The target is a helix-turn-helix domain-containing protein from Bacteroidota, possibly just one domain of it: MNHLNRAVKEATGKPTTVHIAERIIGEAKALLHHTSWSTAEIAYSLGFEYPTYFNNFFKKHTGTTPLAFRKAT

The starting binder is an antibody Fv: VH: EVQLVESGGGLVKPGGSLRLSCAASGFPFRTKTMHWVRQAPGKGLEWVSSITGLMQTAYYADSVKGRFTISRDNSGNSLFLQMNSLRVEDTAVYYCARQLFKIGRNGIIITLDNWGQGTLVTVSS VL: QSVLTQTPSASGTPGQRVTISCSGSRSNIGGNDVYWFQQFPGAAPQLLIYRNDERPSGVPARFSGSKSDTSASLAISGLRSEDEAHYYCAAYDSSLGRLVFGGGTKVTVL

Here is the predicted structure of the unmutated complex.
Amino acid sequence: MNHLNRAVKEATGKPTTVHIAERIIGEAKALLHHTSWSTAEIAYSLGFEYPTYFNNFFKKHTGTTPLAFRKAT
Amino acid sequence: EVQLVESGGGLVKPGGSLRLSCAASGFPFRTKTMHWVRQAPGKGLEWVSSITGLMQTAYYADSVKGRFTISRDNSGNSLFLQMNSLRVEDTAVYYCARQLFKIGRNGIIITLDNWGQGTLVTVSS
Amino acid sequence: QSVLTQTPSASGTPGQRVTISCSGSRSNIGGNDVYWFQQFPGAAPQLLIYRNDERPSGVPARFSGSKSDTSASLAISGLRSEDEAHYYCAAYDSSLGRLVFGGGTKVTVL
């Protein structure tokens, strides 16, 4: 379920995973807000190998899916 | 083909200012984190600054905070470094570099995969 | 001053194996992948090894990387005169929130 998080999550502590996640989430929110790009296009532009990895990552860190976030804003 | 071309280097006196530019092409510039890395003559690589894509969040090495400002023009595919209050120890070749950032089932790649040719900044009396 | 510590120089004759070491800490090499750059005189660095031991397309198999604990190594087998260059290790540092570099190793081919 959280298989992405071995890669993103913990090396020696919190700062790497949190810092990287904050940068990615900020850029994702900007793309969702300021473009009409599909979630797949956003995922690839941010460096995600597959859109499902991005969807899960975004939901884990924001509590909502990318599409739901875009709809609410 | 990814290309990064720096310009704006030159000779300047201590206390002076220079503005470096980096023209980018061949990739979706506006979504990529970009970096400035410098190399003093005969020395190693020193990270200077980075700036994120659309959010344009800037980060600086302690040695340049308050003196250097990184910025970008996403519509013009350009990265900039405004250098003020220059010191002799700022003498270096300045490289612009693109961050390679990928997240996959096998982990994260985070590195600098494309570098420009560099532009020389000489700070001397 | 570099965050990662590299041996300053290494040398060999053509055909020999040369090994370059890179030492870090738990906040960088210990938890994050290591990258290697090759820099020829007068040129920009080029990515040589990513994720500890993977080669980009076009990098010869005689270049190999490895990582153990908080240290990493780059080996050049079958050394050639064109391998004479500076080599830098790099890794993300979770404490500093950025990429950090080693001080560089000059490889000389005798």

The site is mostly helical, running from target His3 to Tyr53 and mixing charged residues (Arg23, Glu27) with hydrophobic ones (Ile20, Leu31, Trp37). Numbering is sequential along each chain. Antibody residues are marked heavy or light; the rest are the target's. Structures and binding effects are computed, not measured, and may be mistaken.

Each mutant is made from, and compared with, the incumbent, the best design so far.

## Mutant 1: light 31

Light G31L enlarges a CDR-L1 glycine whose contacts are unknown, since the starting design has no reliable pose. The swap seems to leave predicted affinity intact. The pose remains uncertain.

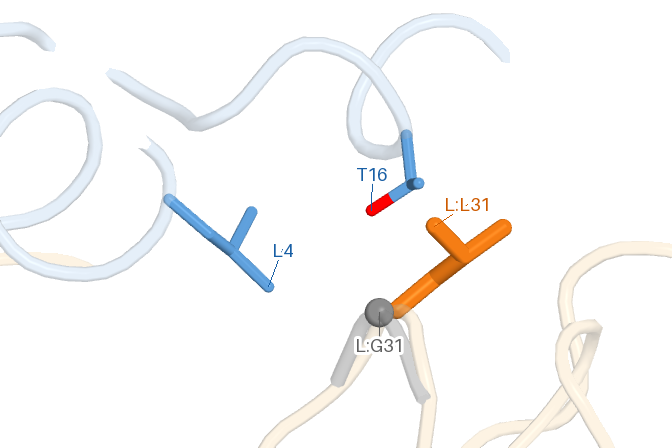
Light G31L near target Leu4 and Thr16, with the old binder overlaid on the new pose (old side chain gray, new orange, target blue). Here and below, any dashes link polar atoms that lie close in one sampled model; the text goes by what most predictions agree on, which may be fewer bonds.

## Mutant 2: heavy 54

Heavy L54I moves a side-chain branch in CDR-H2, again with no known contacts. It makes predicted binding no different, and the antibody still fails to settle.

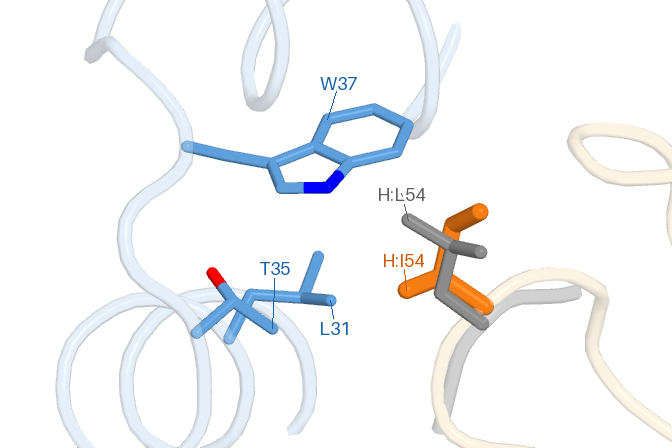
Heavy L54I near target Leu31, Thr35 and Trp37, with the old binder overlaid on the new pose.

## Mutant 3: heavy 103

Heavy I103G strips a CDR-H3 side chain whose partners are unknown. Basically, it pushes predicted binding downward. Glycine may loosen the loop or remove useful hydrophobic surface, but no dependable pose shows which.

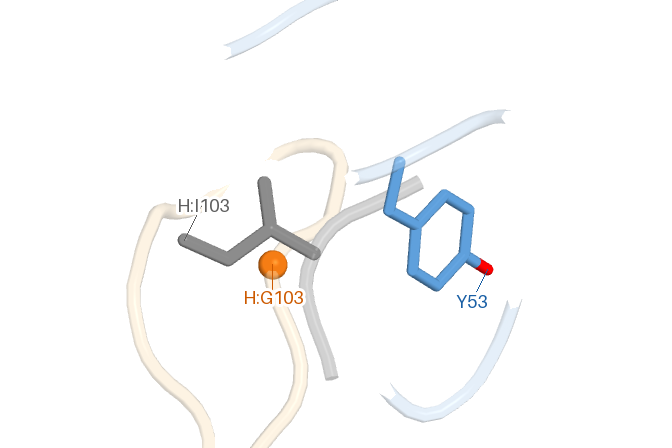
Heavy I103G near target Tyr53, with the old binder overlaid on the new pose.

## Mutant 4: both CDR3 loops

Heavy K102R + light Y92W keeps a positive charge and enlarges an aromatic ring, neither with established contacts. The pair seems to enhance predicted affinity and becomes the incumbent.

A credible pose emerges: light Trp92 rests against Ile20 and Arg23, while heavy Arg102 only grazes Gly47. The broad indole plausibly suits those side chains, though neither swap is tested alone.

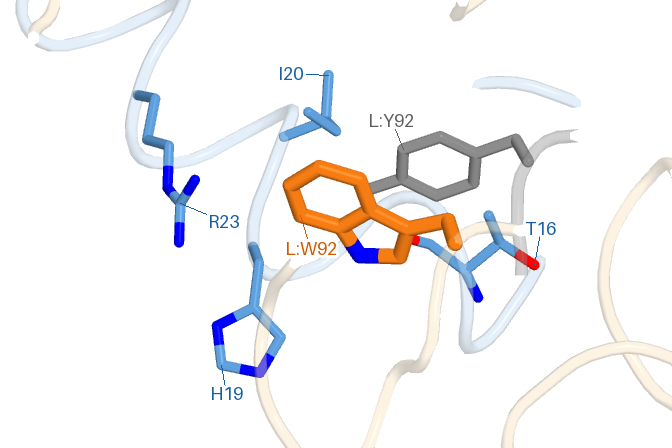
Light Y92W with target Thr16, His19, Ile20 and Arg23.

## Mutant 5: heavy 31, 101 and 108

Heavy T31F + F101K + I108F replaces three packing residues. Heavy Thr31 lies against Trp37, heavy Phe101 against Ile20, Ile24 and Phe48, and heavy Ile108 against Glu10 and Ala11. The trio makes predicted binding much weaker.

The pose becomes unreliable again. Lysine probably fares badly against a hydrophobic patch, and either new ring could crowd its neighbors.

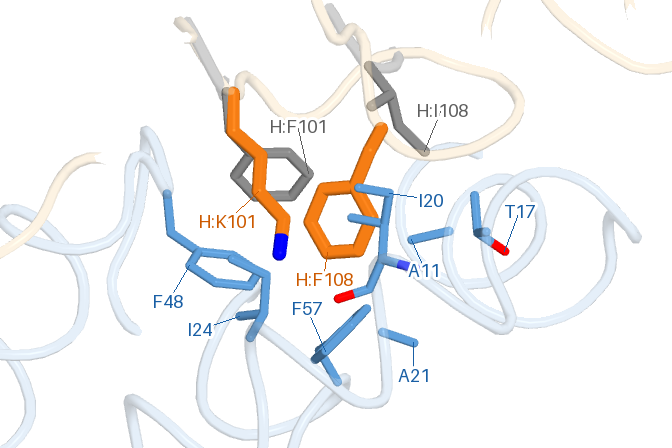
Heavy F101K + I108F overlaid on the earlier pose, with target residues including Ile20, Ile24 and Phe48.

## Mutant 6: heavy 99

Heavy Q99E charges a CDR-H3 residue that has no consistent target contact. Basically, it pushes predicted binding sharply upward, and the mutant takes over as incumbent.

Heavy Glu99 forms a salt bridge with Arg23. Glutamate is nearly glutamine's shape, so charge pairing is the likely cause. The gain comes even though heavy Tyr59 loses its hydrogen bond and packing with Arg23, and heavy Ile110 leaves Ile20.

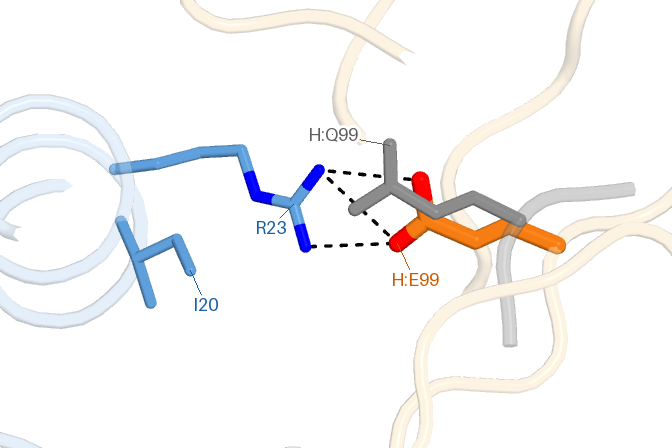
Heavy Q99E with target Ile20 and Arg23.

## Mutant 7: heavy 31 and 53

Heavy T31I + G53D alters the threonine against Trp37 and a CDR-H2 glycine that brushes Glu27. The pair seems to diminish predicted affinity greatly.

Heavy Ile31 packs against Trp37 and Ser45, but heavy Asp53 puts a negative charge beside Glu27. Repulsion and crowding there are the likelier culprits.

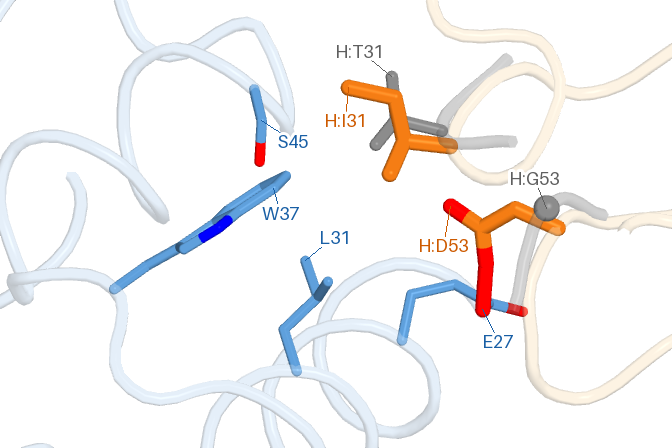
Heavy T31I + G53D with target Glu27, Leu31, Trp37 and Ser45.

## Mutant 8: heavy 59 and 102

Heavy Y59L + R102A trims two residues that only skim Arg23 and Gly47, respectively. It makes predicted binding essentially no different.

Heavy Leu59 has no lasting contact, and heavy Ala102 still skims Gly47. The arginine looks dispensable, hinting that light Trp92 mattered more in mutant 4.

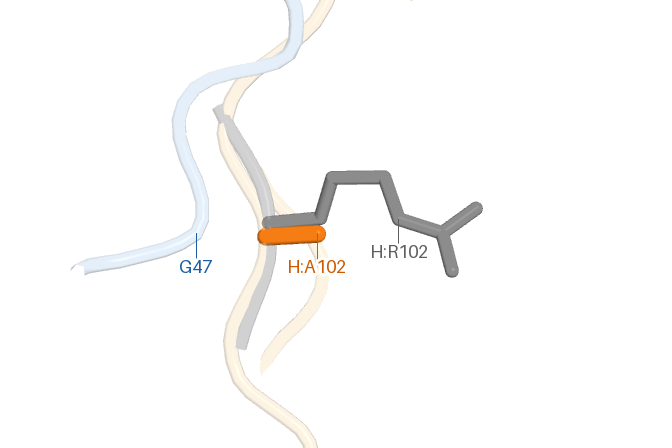
Heavy R102A beside target Gly47.

## Mutant 9: heavy 55, 104 and 107

Heavy M55V + G104T + G107I introduces three branched side chains. Heavy Met55 covers Gly26, Glu27 and Ala30, with a backbone hydrogen bond to Glu27. Heavy Gly104 grazes Ala7, Glu49 and Tyr53, and heavy Gly107 has no stable partner. Basically, the trio pushes predicted binding downward.

Heavy Val55 loses only Ala30, heavy Thr104 meets Glu49, and heavy Ile107 finds nothing. These contacts explain little; CDR-H3 may resent losing glycine's backbone freedom.

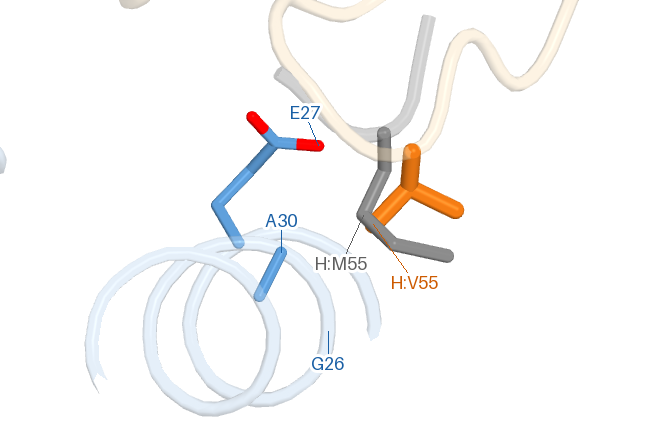
Heavy M55V with target Gly26, Glu27 and Ala30.

## Mutant 10: light 31

Light G31L returns, now at a glycine known to lack steady contact. It seems to leave predicted affinity intact. The leucine finds no partner either, so its hydrophobic surface probably goes unused.

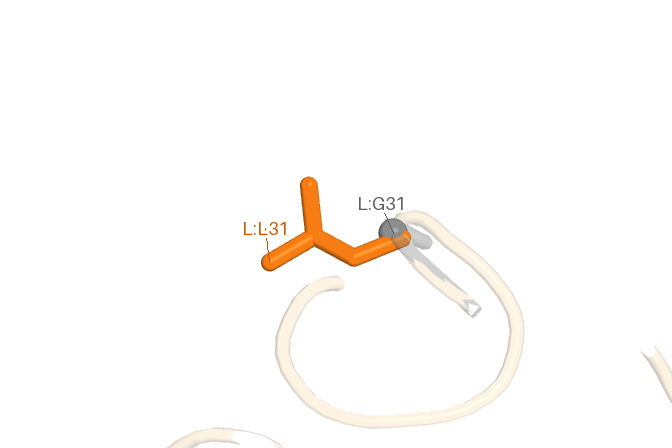
Light G31L, with no target residue near enough to draw.

## Mutant 11: heavy 33, 54 and 101

Heavy T33A + L54I + F101V touches all three heavy CDRs. Heavy Thr33 brushes Arg23, and heavy Phe101 packs against Ile20 and Ile24. Heavy Leu54 lies on Ala30 and Leu31, with a backbone hydrogen bond to Glu27. The trio makes predicted binding stronger and is the new incumbent.

Heavy Ala33 still brushes Arg23, heavy Ile54 adds packing on Glu27, and heavy Val101 merely grazes Leu46 and Gly47. Heavy Gly53 gains a backbone hydrogen bond to Glu27, while heavy Tyr59 and heavy Ile110 regain their packing on Arg23 and Ile20. Smaller side chains may let the loops seat better, but no single swap can take the credit.

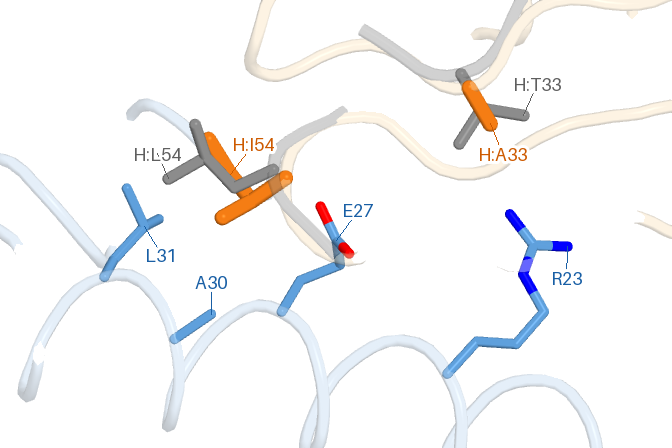
Heavy L54I + T33A with target Arg23, Glu27, Ala30 and Leu31.

## Mutant 12: heavy 53 and light 97

Heavy G53K + light G97D charges two glycines, the first bonded through its backbone to Glu27, the second just reaching His19. Basically, the pair pushes predicted binding steeply downward.

Light Asp97 still just reaches His19. Heavy Lys53 presses against Glu27, but its backbone bond and that of heavy Met55 disappear, and heavy Thr31 leaves Trp37 and Ser45. Mutants with either charge at heavy 53 have now suffered, suggesting a lack of room, although both carried a second swap.

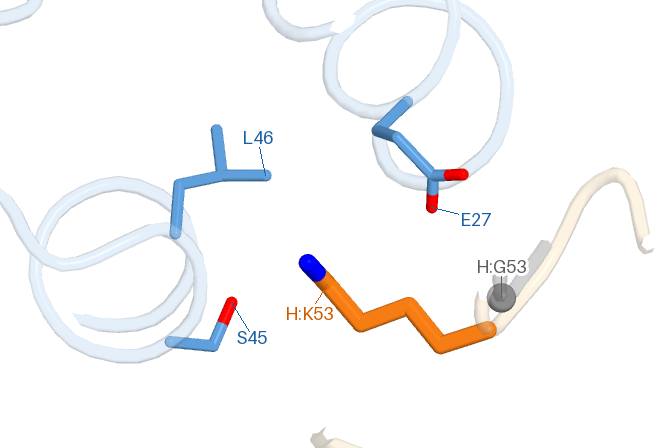
Heavy G53K with target Glu27, Ser45 and Leu46.

## Mutant 13: heavy 28, 104 and 110

In heavy P28I + G104T + I110P, the old proline has no regular contact, the glycine grazes Ala7, Glu49 and Tyr53, and the isoleucine sits on Ile20. The trio seems to diminish predicted affinity.

Heavy Ile28 stays unengaged, heavy Thr104 meets Glu49, and heavy Pro110 still sits on Ile20. Heavy Tyr59 shifts from Arg23 to His19, among other rearrangements. Removing one proline and adding another may reshape the loops, but the cause is unclear.

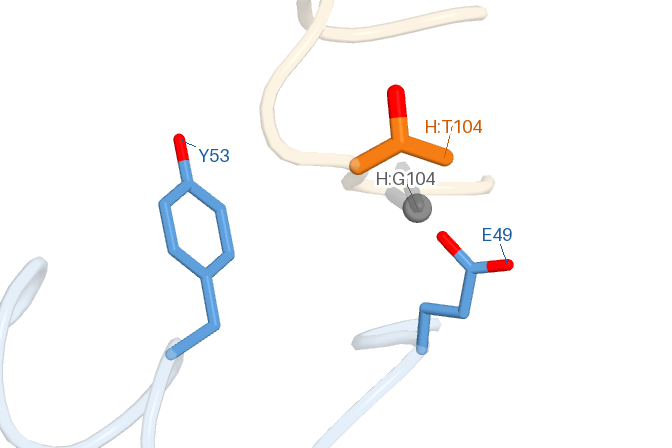
Heavy G104T with target Glu49 and Tyr53.

## Mutant 14: heavy 105, 106 and 108

Heavy R105K + N106Q + I108R changes CDR-H3 residues that make backbone hydrogen bonds with Glu49, Arg6 and Glu10, respectively; the arginine also lies against His3. The trio makes predicted binding weaker.

All those bonds vanish. Heavy Lys105 moves onto Tyr53, heavy Gln106 disengages, heavy Arg108 skims Ile20, and light Asn32 releases Thr16. The loop has probably shifted, showing how side-chain swaps can cost backbone contacts.

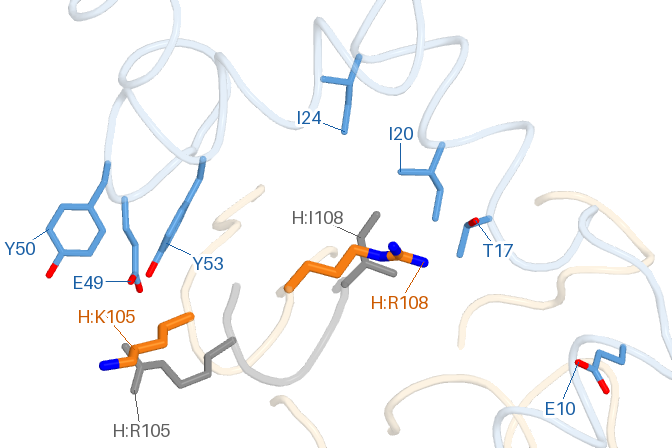
Heavy R105K + I108R with target residues including Glu10, Ile20, Glu49 and Tyr53.

## Mutant 15: light 31

Light G31L is tried on the current incumbent, where the glycine brushes Lys14. Basically, it pushes predicted binding nowhere.

The leucine has no steady contact. Light Asn32 and light Ser94 lose hydrogen bonds to Thr16 and His19, while light Trp92 and light Ser94 gain packing on Thr17, perhaps an even trade.

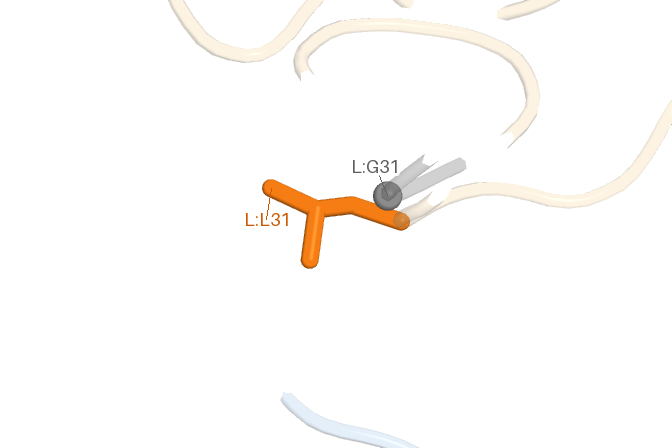
Light G31L, with no target residue within drawing range.

## Mutant 16: heavy 55 and light 31

Heavy M55V + light G31L changes the methionine on Glu27 and Ala30 and the glycine near Lys14. The pair seems to leave predicted affinity intact.

Light Leu31 only brushes Lys14. Heavy Val55 gives up Ala30 but keeps its packing and backbone bond with Glu27, which probably matter more.

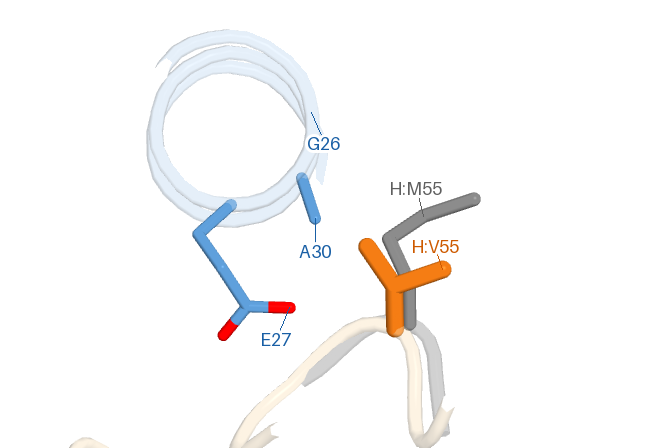
Heavy M55V beside target Gly26, Glu27 and Ala30.

## Mutant 17: heavy 55, 104 and 106

Heavy M55V + G104T + N106D alters that same methionine, the glycine near Ala7, Glu49 and Tyr53, and the asparagine with a backbone bond to Arg6. It makes predicted binding about the same.

Heavy Val55 holds Glu27, heavy Thr104 keeps the glycine's faint contacts, and heavy Asp106 only grazes Arg6 and Glu10. The Arg6 bond thus looks expendable, and suspicion for mutant 9 shifts toward heavy G107I.

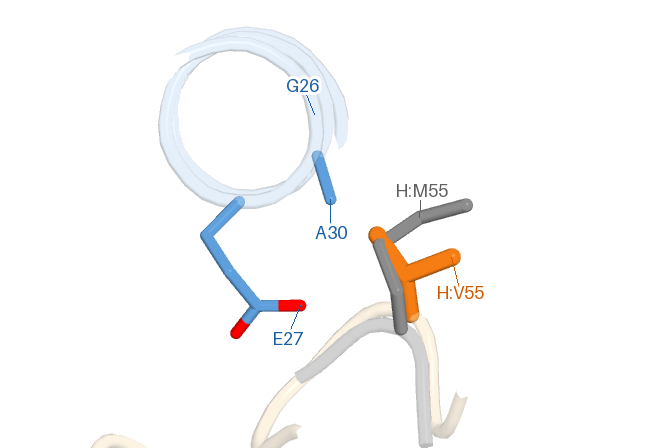
Heavy M55V near target Gly26, Glu27 and Ala30.

## What this target wants

The best design is mutant 11, carrying heavy T33A + L54I + Q99E + F101V + K102R and light Y92W: VH: EVQLVESGGGLVKPGGSLRLSCAASGFPFRTKAMHWVRQAPGKGLEWVSSITGIMQTAYYADSVKGRFTISRDNSGNSLFLQMNSLRVEDTAVYYCARELVRIGRNGIIITLDNWGQGTLVTVSS VL: QSVLTQTPSASGTPGQRVTISCSGSRSNIGGNDVYWFQQFPGAAPQLLIYRNDERPSGVPARFSGSKSDTSASLAISGLRSEDEAHYYCAAWDSSLGRLVFGGGTKVTVL

Its modelled interface is well defined, and its predicted binding is far better than the start's.

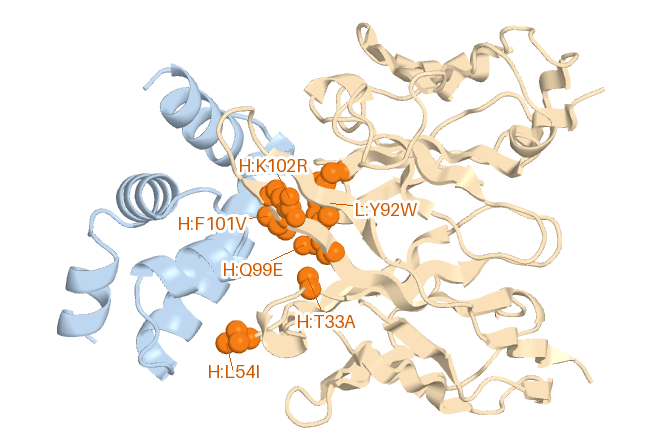
The final complex, with target pale blue, binder pale orange and changed side chains as orange spheres.

Above all, the predictions favor glutamate at heavy 99 to pair with Arg23, the only gain traced to a single swap. They favor a CDR-H2 that grips Glu27 through heavy Thr52 and the backbone of heavy 53 to 55, with glycine at 53 and a hydrophobic residue at 54 covering Ala30 and Leu31.

In the favored CDR-H3, heavy Ile103 packs against Phe48 and pairs backbones with Gly47 and Glu49. Heavy Arg105 and heavy Ile108 make backbone bonds with Glu49 and Glu10, and heavy Ile110 covers Ile20. At the edges, heavy Thr31 meets Trp37, while light Trp92, light Asn32 and light Ser94 gather around Thr16.

Light 31 and heavy 102 appear tolerant, as does valine at heavy 55. The predictions disfavor glycine at heavy 103 and, less certainly because these swaps came in groups, charged side chains at heavy 53, 101 or 108, bulk at heavy 31 or 107, and proline at heavy 110.